The target is an iron (metal) dependent repressor of the DtxR family from Sharpea, or possibly one domain of it: MEERHLTESEEDYLESVLMITKEKGVCHSVDIVNHLQHRKSSVSVALSKLEEKGYLRKEGRDIILSDAGMKAAMHVYERHLFFKNTLMELGIDENQAEEEACAIEHDISDDTFRRIQARVQELRGEQ

The starting binder is a nanobody of 126 residues: QVQLVESGGGLVQPGGSLRLSCAASGSIEKYPAIGWYRQAPGKQRELVAHIVGRVNTFYADSVKGRFTISRDNAKNTVYLQMNSLKPEDTAVYYCNEVRPRGYGDEDYVDEKYSSWGQGTQVTVSS

Predicted complex (target, then binder):
């Protein structure tokens, strides 16, 4: 609870590991380079810092989220999916919805996100 | 929408083994995050183990070293190998996706927004 000092960049890395793992079964650093379009040196530094903080570990070339890393990645991914799906429901094409969801998910506080999410689900008749 | 069907439960003696199967279909993700949960009579449903991708696993402390979660994507199936079973493992076991909404102050699956299958009964008794 008390160790939630992740930057937006760090959250993007953790989310990327999760998304790549779901798509390819395992995540390697080159996948992150390709996914985020960041330089290899930047990715290497970011991964080492996240490992030092206990959010992931490296097993050979495999990059594996810890329990804390999984919780953080799932939290960011929840925002991503919510905004992407809501934008598509409004008629925005998938590629644009993906890009705009990525932009929005970092600009809204958690409290604001949860209020929006609850209201939208209430209006859809979801509980 | 992902369809998940649990099987493999049964009656075993303490110290015995069972392997549960979670057959998945309809997922748009190649390696969805799948968890095994259990609910004993009079208790809340609890996460037992989950797997993301091929190797990213988590286990509840109560089952570490005794249970192993694994995935065979050729069969679209996630397994829970349960060894050294104890009477306290008696429960209905369910599989479900590990959903992002369950990661706030509430854990892994928000039951308000999830559907559950029939589950598979595991009974450990002499």
């Amino acid at each position: 609870m008390e160790e939630r000092h992740l930057t937006e960049s760090e959250e993007d890395y953790l989310e990327s590991v999760l998304m790549i793992t779901k798509e390819k079964g395992v995540c390697h650093s080159v996948d992150i380079v390709n996914h985020l379009q960041h330089r290899k040196s930047s990715v290497s530094v970011a991964l080492s810092k996240l490992e030092e903080k206990g959010y992931l570990r490296k097993e050979g070339r495999d990059i594996i989220l810890s329990d804390a890393g999984m919780k953080a990645a799932m939290h960011v991914y929840e925002r991503h999916l919510f905004f992407k799906n809501t934008l598509m429901e409004l008629g925005i094409d998938e590629n644009q919805a993906e890009e705009e969801a990525c932009a929005i998910e970092h600009d809204i506080s958690d409290d604001t996100f949860r209020r929006i999410q609850a209201r939208v689900q209430e209006l859809r008749g979801e509980q | 929408q992902v369809q998940l069907v649990e099987s493999g439960g049964g009656l075993v003696q303490p110290g015995g083994s069972l392997r549960l199967s979670c057959a998945a279909s309809g997922s748009i993700e190649k390696y969805p995050a799948i968890g095994w949960y259990r609910q004993a009579p009079g208790k809340q449903r609890e996460l037992v183990a989950h797997i993301v991708g091929r190797v990213n696993t988590f286990y509840a402390d109560s089952v570490k070293g005794r249970f192993t979660i694994s995935r065979d994507n050729a069969k679209n199936t996630v397994y829970l190998q349960m060894n050294s079973l104890k009477p306290e493992d008696t429960a209905v076991y369910y599989c479900n996706e590990v959903r992002p909404r369950g990661y706030g102050d509430e854990d892994y699956v928000d039951e308000k927004y999830s559907s559950w299958g029939q589950g598979t009964q595991v009974t450990v008794s002499s």

Numbering is sequential along each chain and follows no antibody scheme. The nanobody's CDR1 meets the end of a target helix around Lys22, CDR2 lies against the loop at Gly25 and the strand at Ile64 and Leu65, and CDR3 reaches the helix bearing Lys71, Met74 and Glu78. All structures here are modelled, and every verdict on binding is a prediction drawn from them, not a measurement.

Each candidate is made from and compared with the template, the best design so far, and its edits are kept only if it ranks higher. Edited residues belong to the nanobody, and the residues they contact belong to the target.

## Positions 107 and 112

The first candidate is Asp107Gly/Lys112Glu, in CDR3. Asp107 grazes Lys71, while Lys112 rests on Gln127 and hydrogen-bonds to its backbone. Predicted affinity increases, and this becomes the template. Glu112 hydrogen-bonds to Gln121, which the nanobody's Tyr113 stops packing against, and Gly107 has no stable partner. The new bond may help, but neither edit is tested alone.

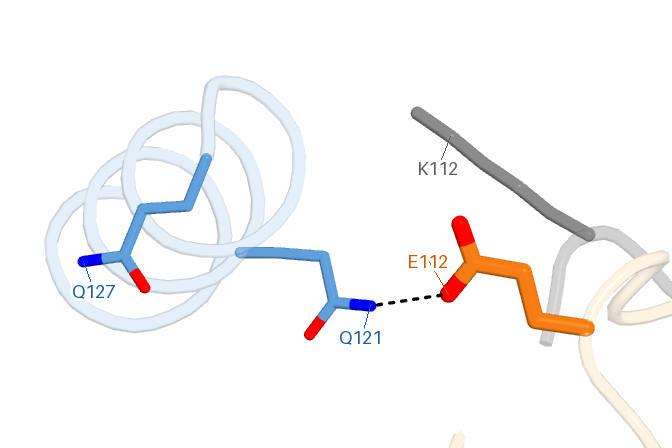
Lys112Glu near Gln121 and Gln127, with the old side chain gray, the new one orange and target residues blue. Throughout, dashed lines are the polar contacts of just the one model drawn; a bond that most other predictions lack is treated as absent in the text.

## Positions 103 and 104

Tyr103Gln/Gly104Gln changes a CDR3 tyrosine lying across Met70, Lys71 and Met74, and a glycine that brushes Lys71. The pair is computed to be unfavorable. Neither glutamine holds a contact, suggesting that flexible polar chains are poor substitutes for a ring on this methionine-rich surface.

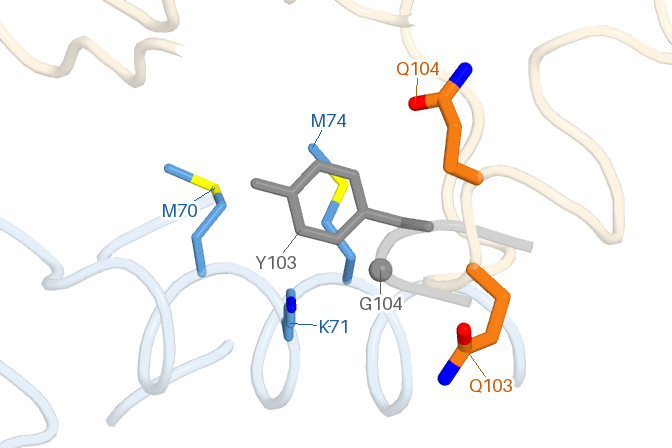
Tyr103Gln/Gly104Gln with target Met70, Lys71 and Met74.

## Positions 52, 53 and 56

Val52Asn/Gly53Leu/Asn56Pro alters CDR2. Val52 packs against Met70, Gly53 skims Thr21 and Gly25, and Asn56 lightly touches Thr21, Ile64, Leu65 and Met70. The candidate ranks far lower and cannot be placed reliably on the target. Lost nonpolar packing, added bulk or proline's backbone constraint could each be responsible.

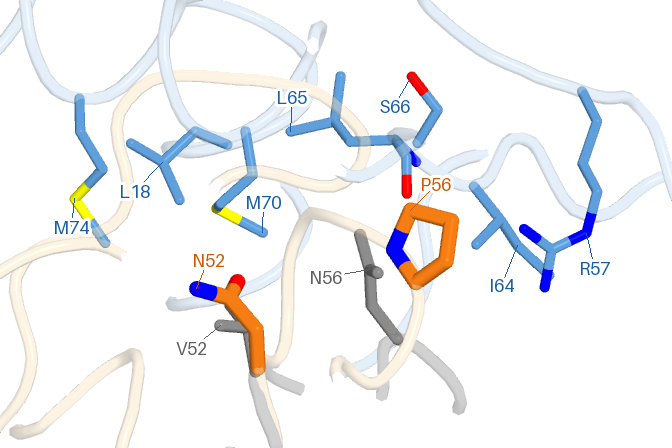
Val52Asn and Asn56Pro laid onto the template's pose, near target Leu18, Ile64, Leu65 and Met70.

## Positions 103 and 105

In Tyr103Leu/Asp105Ser, the tyrosine covering Met70, Lys71 and Met74 is replaced along with an aspartate that has no lasting contact. Predicted affinity decreases. Leu103 keeps only Met74, and Ser105 remains unengaged. The nanobody's Val98 gains Met74, but its Arg54 loses a hydrogen bond to the target's Lys24 backbone. Leucine, though nonpolar, seems too small to span the patch.

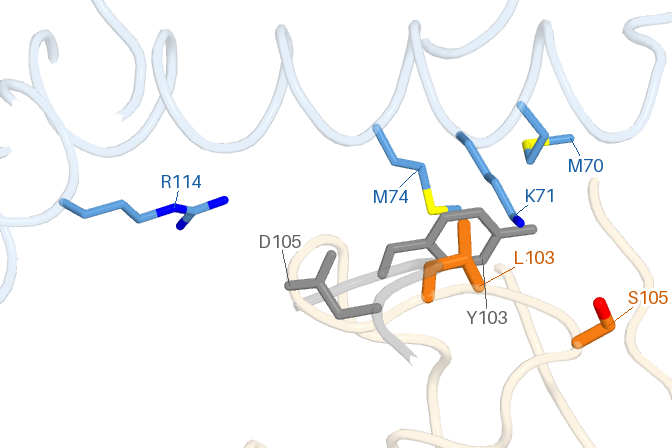
Tyr103Leu/Asp105Ser with target Met70, Lys71, Met74 and Arg114.

## Position 29

Glu29Ser removes a CDR1 side chain that packs against Lys22 and forms a salt bridge with it. The edit is predicted to improve binding and joins the template. Ser29 hydrogen-bonds to the Lys22 backbone instead. A short side chain bonding to the main chain may cost less to order than a salt bridge between long, mobile ones.

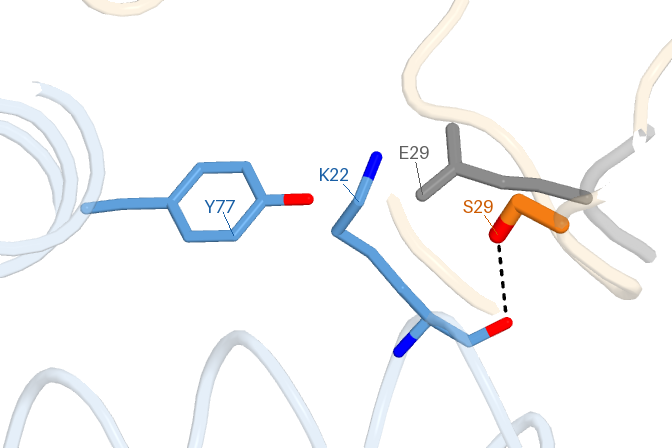
Glu29Ser with target Lys22 and Tyr77.

## Position 58

Phe58Asn replaces a CDR2 ring that rests on Asp67. Predicted affinity decreases sharply. Asn58 hydrogen-bonds to the target's Arg57 and Leu65 backbone, and the pose shifts. The nanobody's Val52 gains Leu18, but its Tyr31 loses its backbone bond to Lys22 and its packing on Lys22 and Glu23. In this setting, the new bonds apparently come at the expense of CDR1.

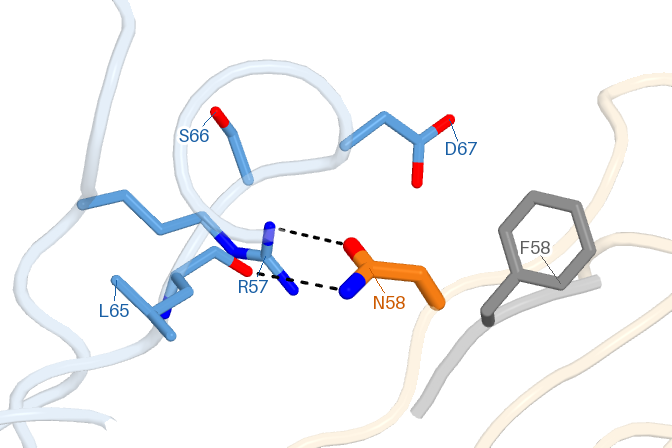
Phe58Asn with target Arg57, Leu65, Ser66 and Asp67.

## Positions 31, 101 and 103

The next candidate is Tyr31Gln/Arg101Lys/Tyr103Phe. Tyr31 covers Lys22 through Gly25 and bonds backbone to backbone with Lys22, while Arg101 forms a salt bridge with Glu78. Tyr103 adds a backbone-mediated hydrogen bond with His75 to its usual packing. The combination is computed to be strongly unfavorable, and no trustworthy pose emerges. Although the CDR3 edits are conservative, CDR1 loses its ring at the same time, so the cause cannot be assigned.

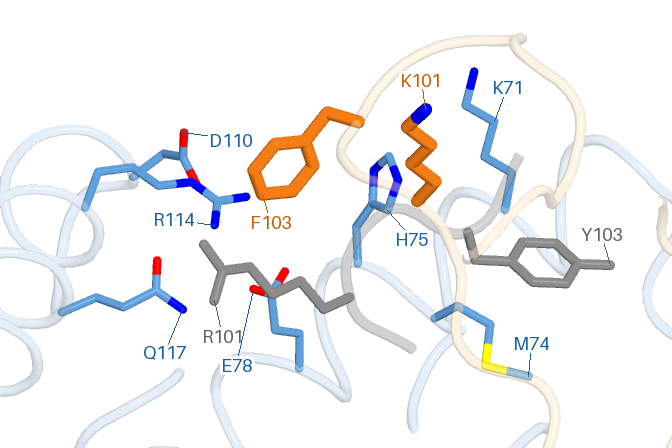
Arg101Lys and Tyr103Phe laid onto the template's pose, near target Lys71, Met74, His75 and Glu78.

## Positions 32, 56 and 58

Pro32Ala/Asn56Gln/Phe58Asn changes a proline grazing Lys22, an asparagine loosely touching Thr21, Ile64, Leu65 and Met70, and the ring on Asp67. The candidate ranks higher and becomes the template.

Gln56 hydrogen-bonds to the Leu65 backbone and packs against Leu65 and Met70. Asn58 now bonds to Asp67 and also packs on Met70, while Ala32 makes no steady contact. Elsewhere in the nanobody, Val52 trades Met70 for Leu18, Val55 gains Val26, Tyr31 loses its backbone bond to Lys22, and Asp61 approaches the like-charged Asp67. Since Phe58Asn ranked far lower alone, its value evidently depends on the accompanying edits.

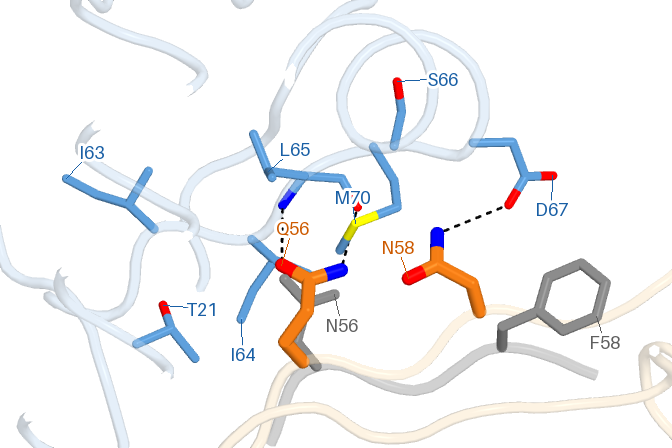
Asn56Gln and Phe58Asn with target Ile64, Leu65, Asp67 and Met70.

## Position 54

Arg54Lys keeps the charge of a CDR2 residue that hydrogen-bonds to the Lys24 backbone and meets Gly25 through both packing and a main-chain bond. The edit is predicted to impair binding severely. Only the main-chain bond survives, the pose shifts, and the nanobody's His50 leaves Met70. Arginine's flat guanidinium group, with its several hydrogen-bond donors, probably matters more here than charge alone.

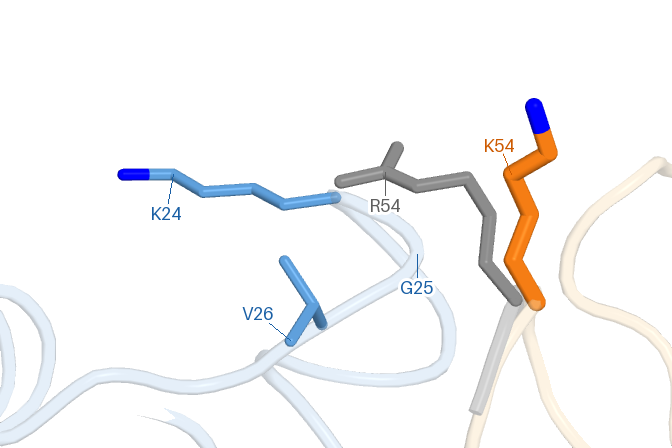
Arg54Lys with target Lys24, Gly25 and Val26.

## Positions 52, 59 and 112

In Val52Phe/Tyr59His/Glu112His, the valine sits against Leu18, Thr21 and Lys22, the tyrosine just reaches Asp67, and the glutamate by now has no stable partner. This candidate ranks far lower, with an uncertain pose. Crowding by Phe52 is a plausible cause, since valine is the most engaged of the replaced residues, but the edit is not isolated.

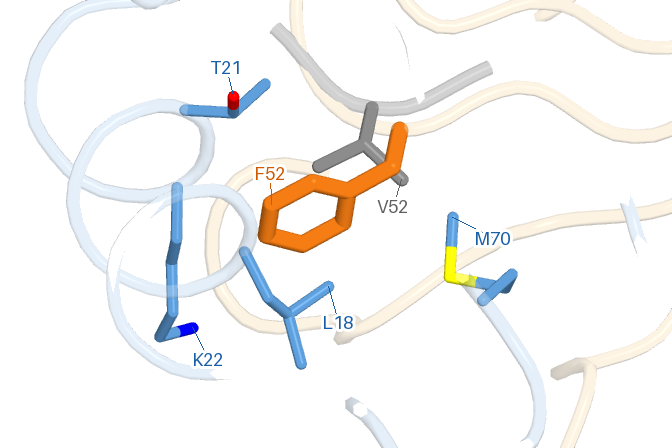
Val52Phe with target Leu18, Thr21, Lys22 and Met70.

## Positions 31, 54 and 101

Tyr31Ala/Arg54Gln/Arg101Ser replaces the ring over Lys22 through Gly25, the arginine holding Lys24 and Gly25, and the arginine resting on Glu78. Predicted affinity decreases greatly. Ala31 contacts only Lys22, Gln54 retains just the main-chain bond to Gly25, and Ser101 hardly reaches Glu78. The nanobody's His50 and Tyr103 also lose Met70 and Lys71, respectively. Shorter side chains seem to thin the interface in every loop.

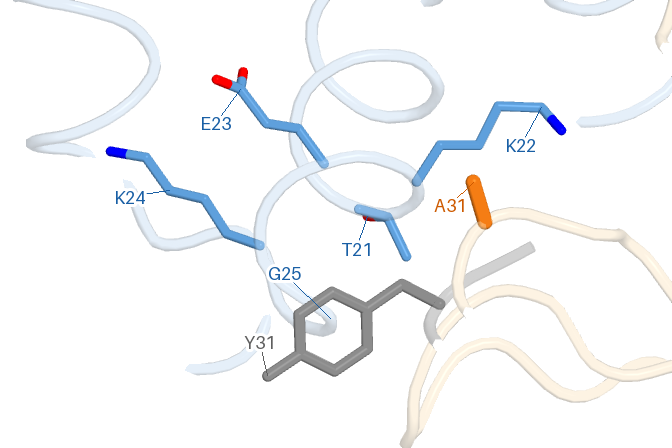
Tyr31Ala with target Thr21 through Gly25.

## Positions 31, 59 and 104

Tyr31Thr/Tyr59Phe/Gly104Val changes the same CDR1 ring, together with residues that brush Asp67 and Lys71, respectively. The set is computed to be highly unfavorable. Thr31 bonds to the Lys22 backbone and packs on Lys22 and Gly25 but misses Glu23 and Lys24, and Phe59 still skims Asp67. Val104 gains Met74 and His75, and the nanobody's Arg101 gains Arg114. These additions apparently cannot offset the reduced coverage, which includes the loss of His50's packing on target Met70 and Arg54's on target Gly25.

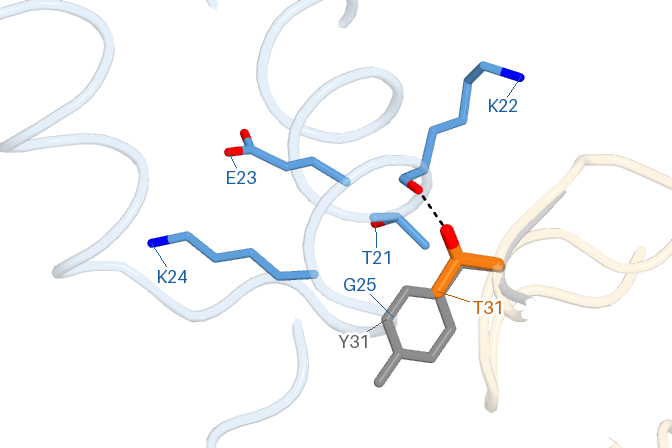
Tyr31Thr with target Thr21 through Gly25.

## Position 58 revisited

Asn58Phe restores the original ring in place of the asparagine that bonds to Asp67 and packs on Met70. The reversion is predicted to impair binding greatly. Phe58 merely rests on Asp67. The nanobody's Arg101 loses Glu78, although its Pro100 gains Leu81 and its Asp61 moves away from Asp67. With Ala32 and Gln56 present, a hydrogen-bond donor appears to suit this carboxylate much better than a ring.

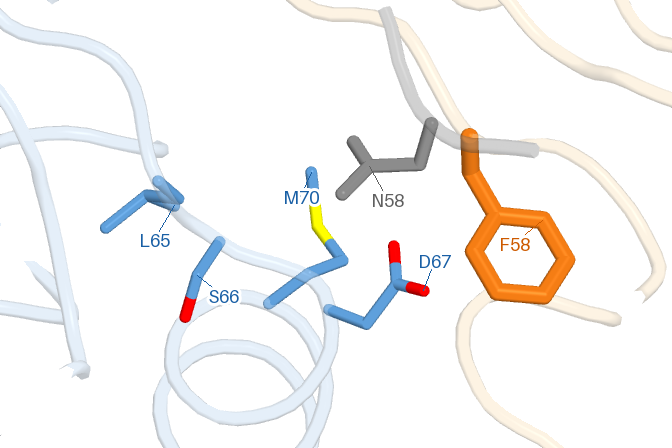
Asn58Phe with target Leu65, Ser66, Asp67 and Met70.

## Position 56

Gln56Asn removes one methylene from the residue that bonds to the Leu65 backbone and packs on Leu65 and Met70. The candidate ranks much lower. Asn56 keeps the bond but lies against Ile64 and Leu65, short of Met70. The nanobody's Asn58 also loses Met70, and its Val52 returns from Leu18 to Met70. Glutamine's extra reach probably seats the loop so that positions 56 and 58 work together.

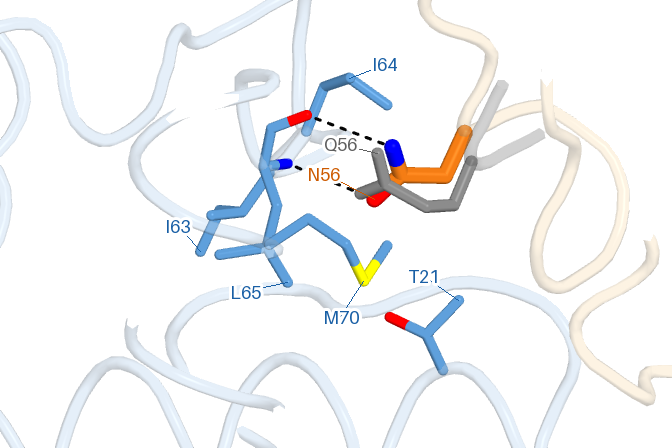
Gln56Asn with target Thr21, Ile64, Leu65 and Met70.

## Positions 31, 33 and 103

Tyr31Asn/Ala33Gly/Tyr103Lys replaces the tyrosines covering Lys22 through Gly25 and the Met70 to Met74 patch, plus an alanine grazing Lys22. Predicted affinity decreases. Asn31 bonds to the backbone of Lys22 and Glu23 and packs on Lys22 and Gly25, and Gly33 still grazes Lys22. Lys103 leaves its patch and only brushes Gln121, while the nanobody's Arg101 loses Glu78 and its Pro100 gains Leu81. The added hydrogen bonds seem not to repay the lost aromatic packing.

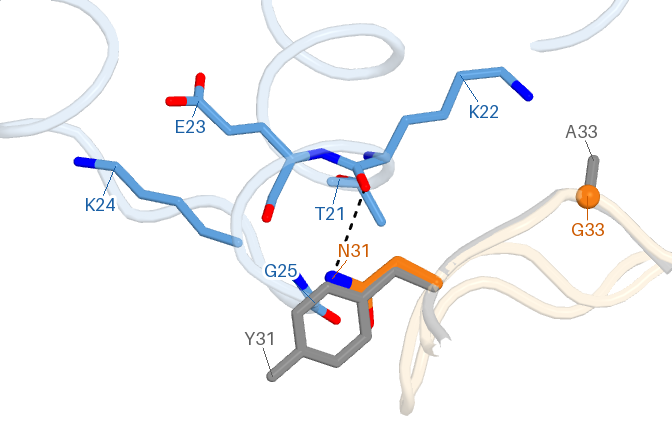
Tyr31Asn and Ala33Gly with target Thr21 through Gly25.

## Positions 56 and 101

Gln56Ile/Arg101Thr puts branched side chains where glutamine engages Leu65 and Met70 and arginine lies on Glu78. The pair is computed to be very unfavorable, and the model finds no dependable pose. Isoleucine's side chain cannot hydrogen-bond and threonine lacks arginine's reach and charge, so either edit could contribute.

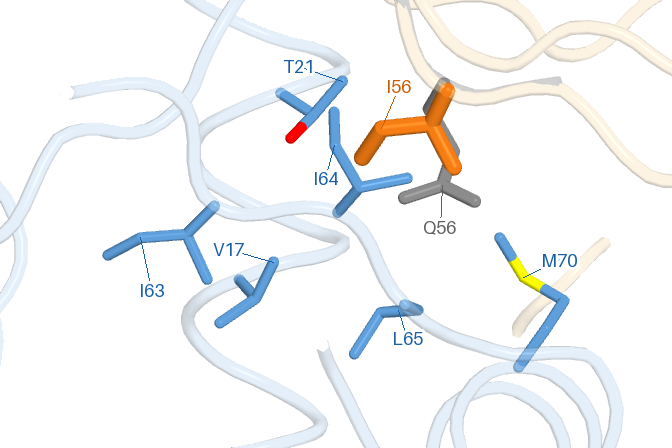
Gln56Ile laid onto the template's pose, near target Thr21, Ile64, Leu65 and Met70.

## Position 103

Tyr103His places a smaller, more polar ring at the position covering Met70, Lys71 and Met74. Predicted affinity decreases steeply. His103 keeps no stable contact, and the nanobody's His50 and Arg101 lose Met70 and Glu78, respectively. This single edit suggests that tyrosine's broad face both covers the helix and steadies other contacts.

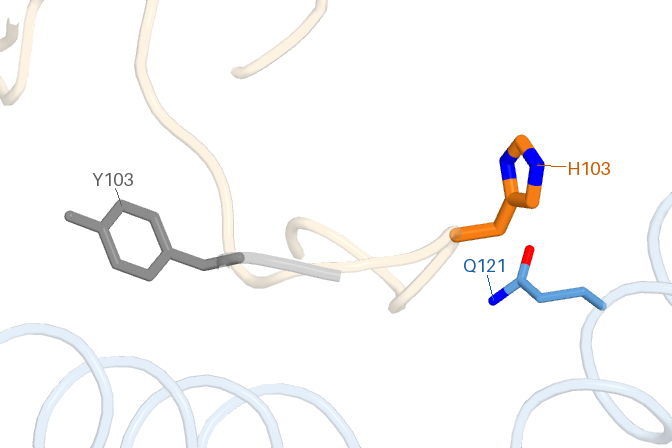
Tyr103His near target Gln121, with the template laid onto the new pose.

## Position 102

Gly102Tyr adds a large side chain at a CDR3 position that only skims Glu78. It is predicted to impair binding badly, leaving no reliable pose. The contacts do not explain this, though the loop may need glycine's small size or backbone freedom.

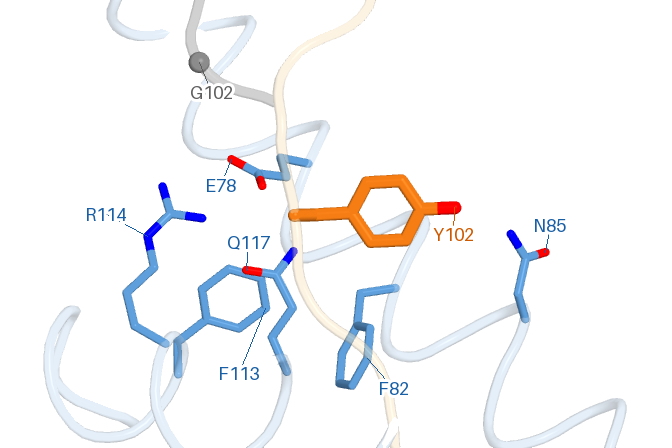
Gly102Tyr laid onto the template's pose, near target Glu78, Phe82, Phe113 and Arg114.

## The resulting design

The best design carries Glu29Ser/Pro32Ala/Asn56Gln/Phe58Asn/Asp107Gly/Lys112Glu. It ranks far higher than the start, and its interface is predicted with confidence: QVQLVESGGGLVQPGGSLRLSCAASGSISKYAAIGWYRQAPGKQRELVAHIVGRVQTNYADSVKGRFTISRDNAKNTVYLQMNSLKPEDTAVYYCNEVRPRGYGDEGYVDEEYSSWGQGTQVTVSS

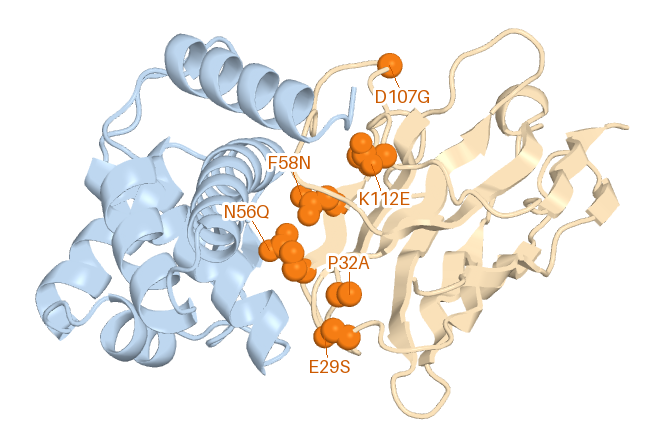
The final complex, with the target pale blue, the binder pale orange and side chains that differ from the start as orange spheres.

The predictions favor broad aromatic side chains at nanobody positions 31 and 103, over the target's Lys22 to Gly25 turn and its Met70, Lys71 and Met74 patch. Every candidate replacing either tyrosine ranks lower, although only Tyr103 is tested alone. At position 29, serine is preferred to glutamate despite the lost salt bridge.

In CDR2, they favor arginine at 54 for the target's Lys24 backbone, and glutamine at 56 paired with asparagine at 58 to bond with Leu65 and Asp67 while packing on Met70. Compact nonpolar residues fill out the modelled interface: Val52 against target Leu18, Thr21 and Lys22, Val55 against Val26 and Ile64, and Pro100 against Met74, Tyr77 and Glu78. The nanobody's His50 adds packing on Met70, its Arg101 rests on Glu78, and its framework Lys64 forms a salt bridge with Asp67.

The predictions argue against bulk at nanobody position 102 and possibly 52, against shrinking the tyrosines or Gln56, and against treating lysine as equivalent to Arg54. They favor Asn58 only in a supporting context, so positions 56 and 58 are best designed together.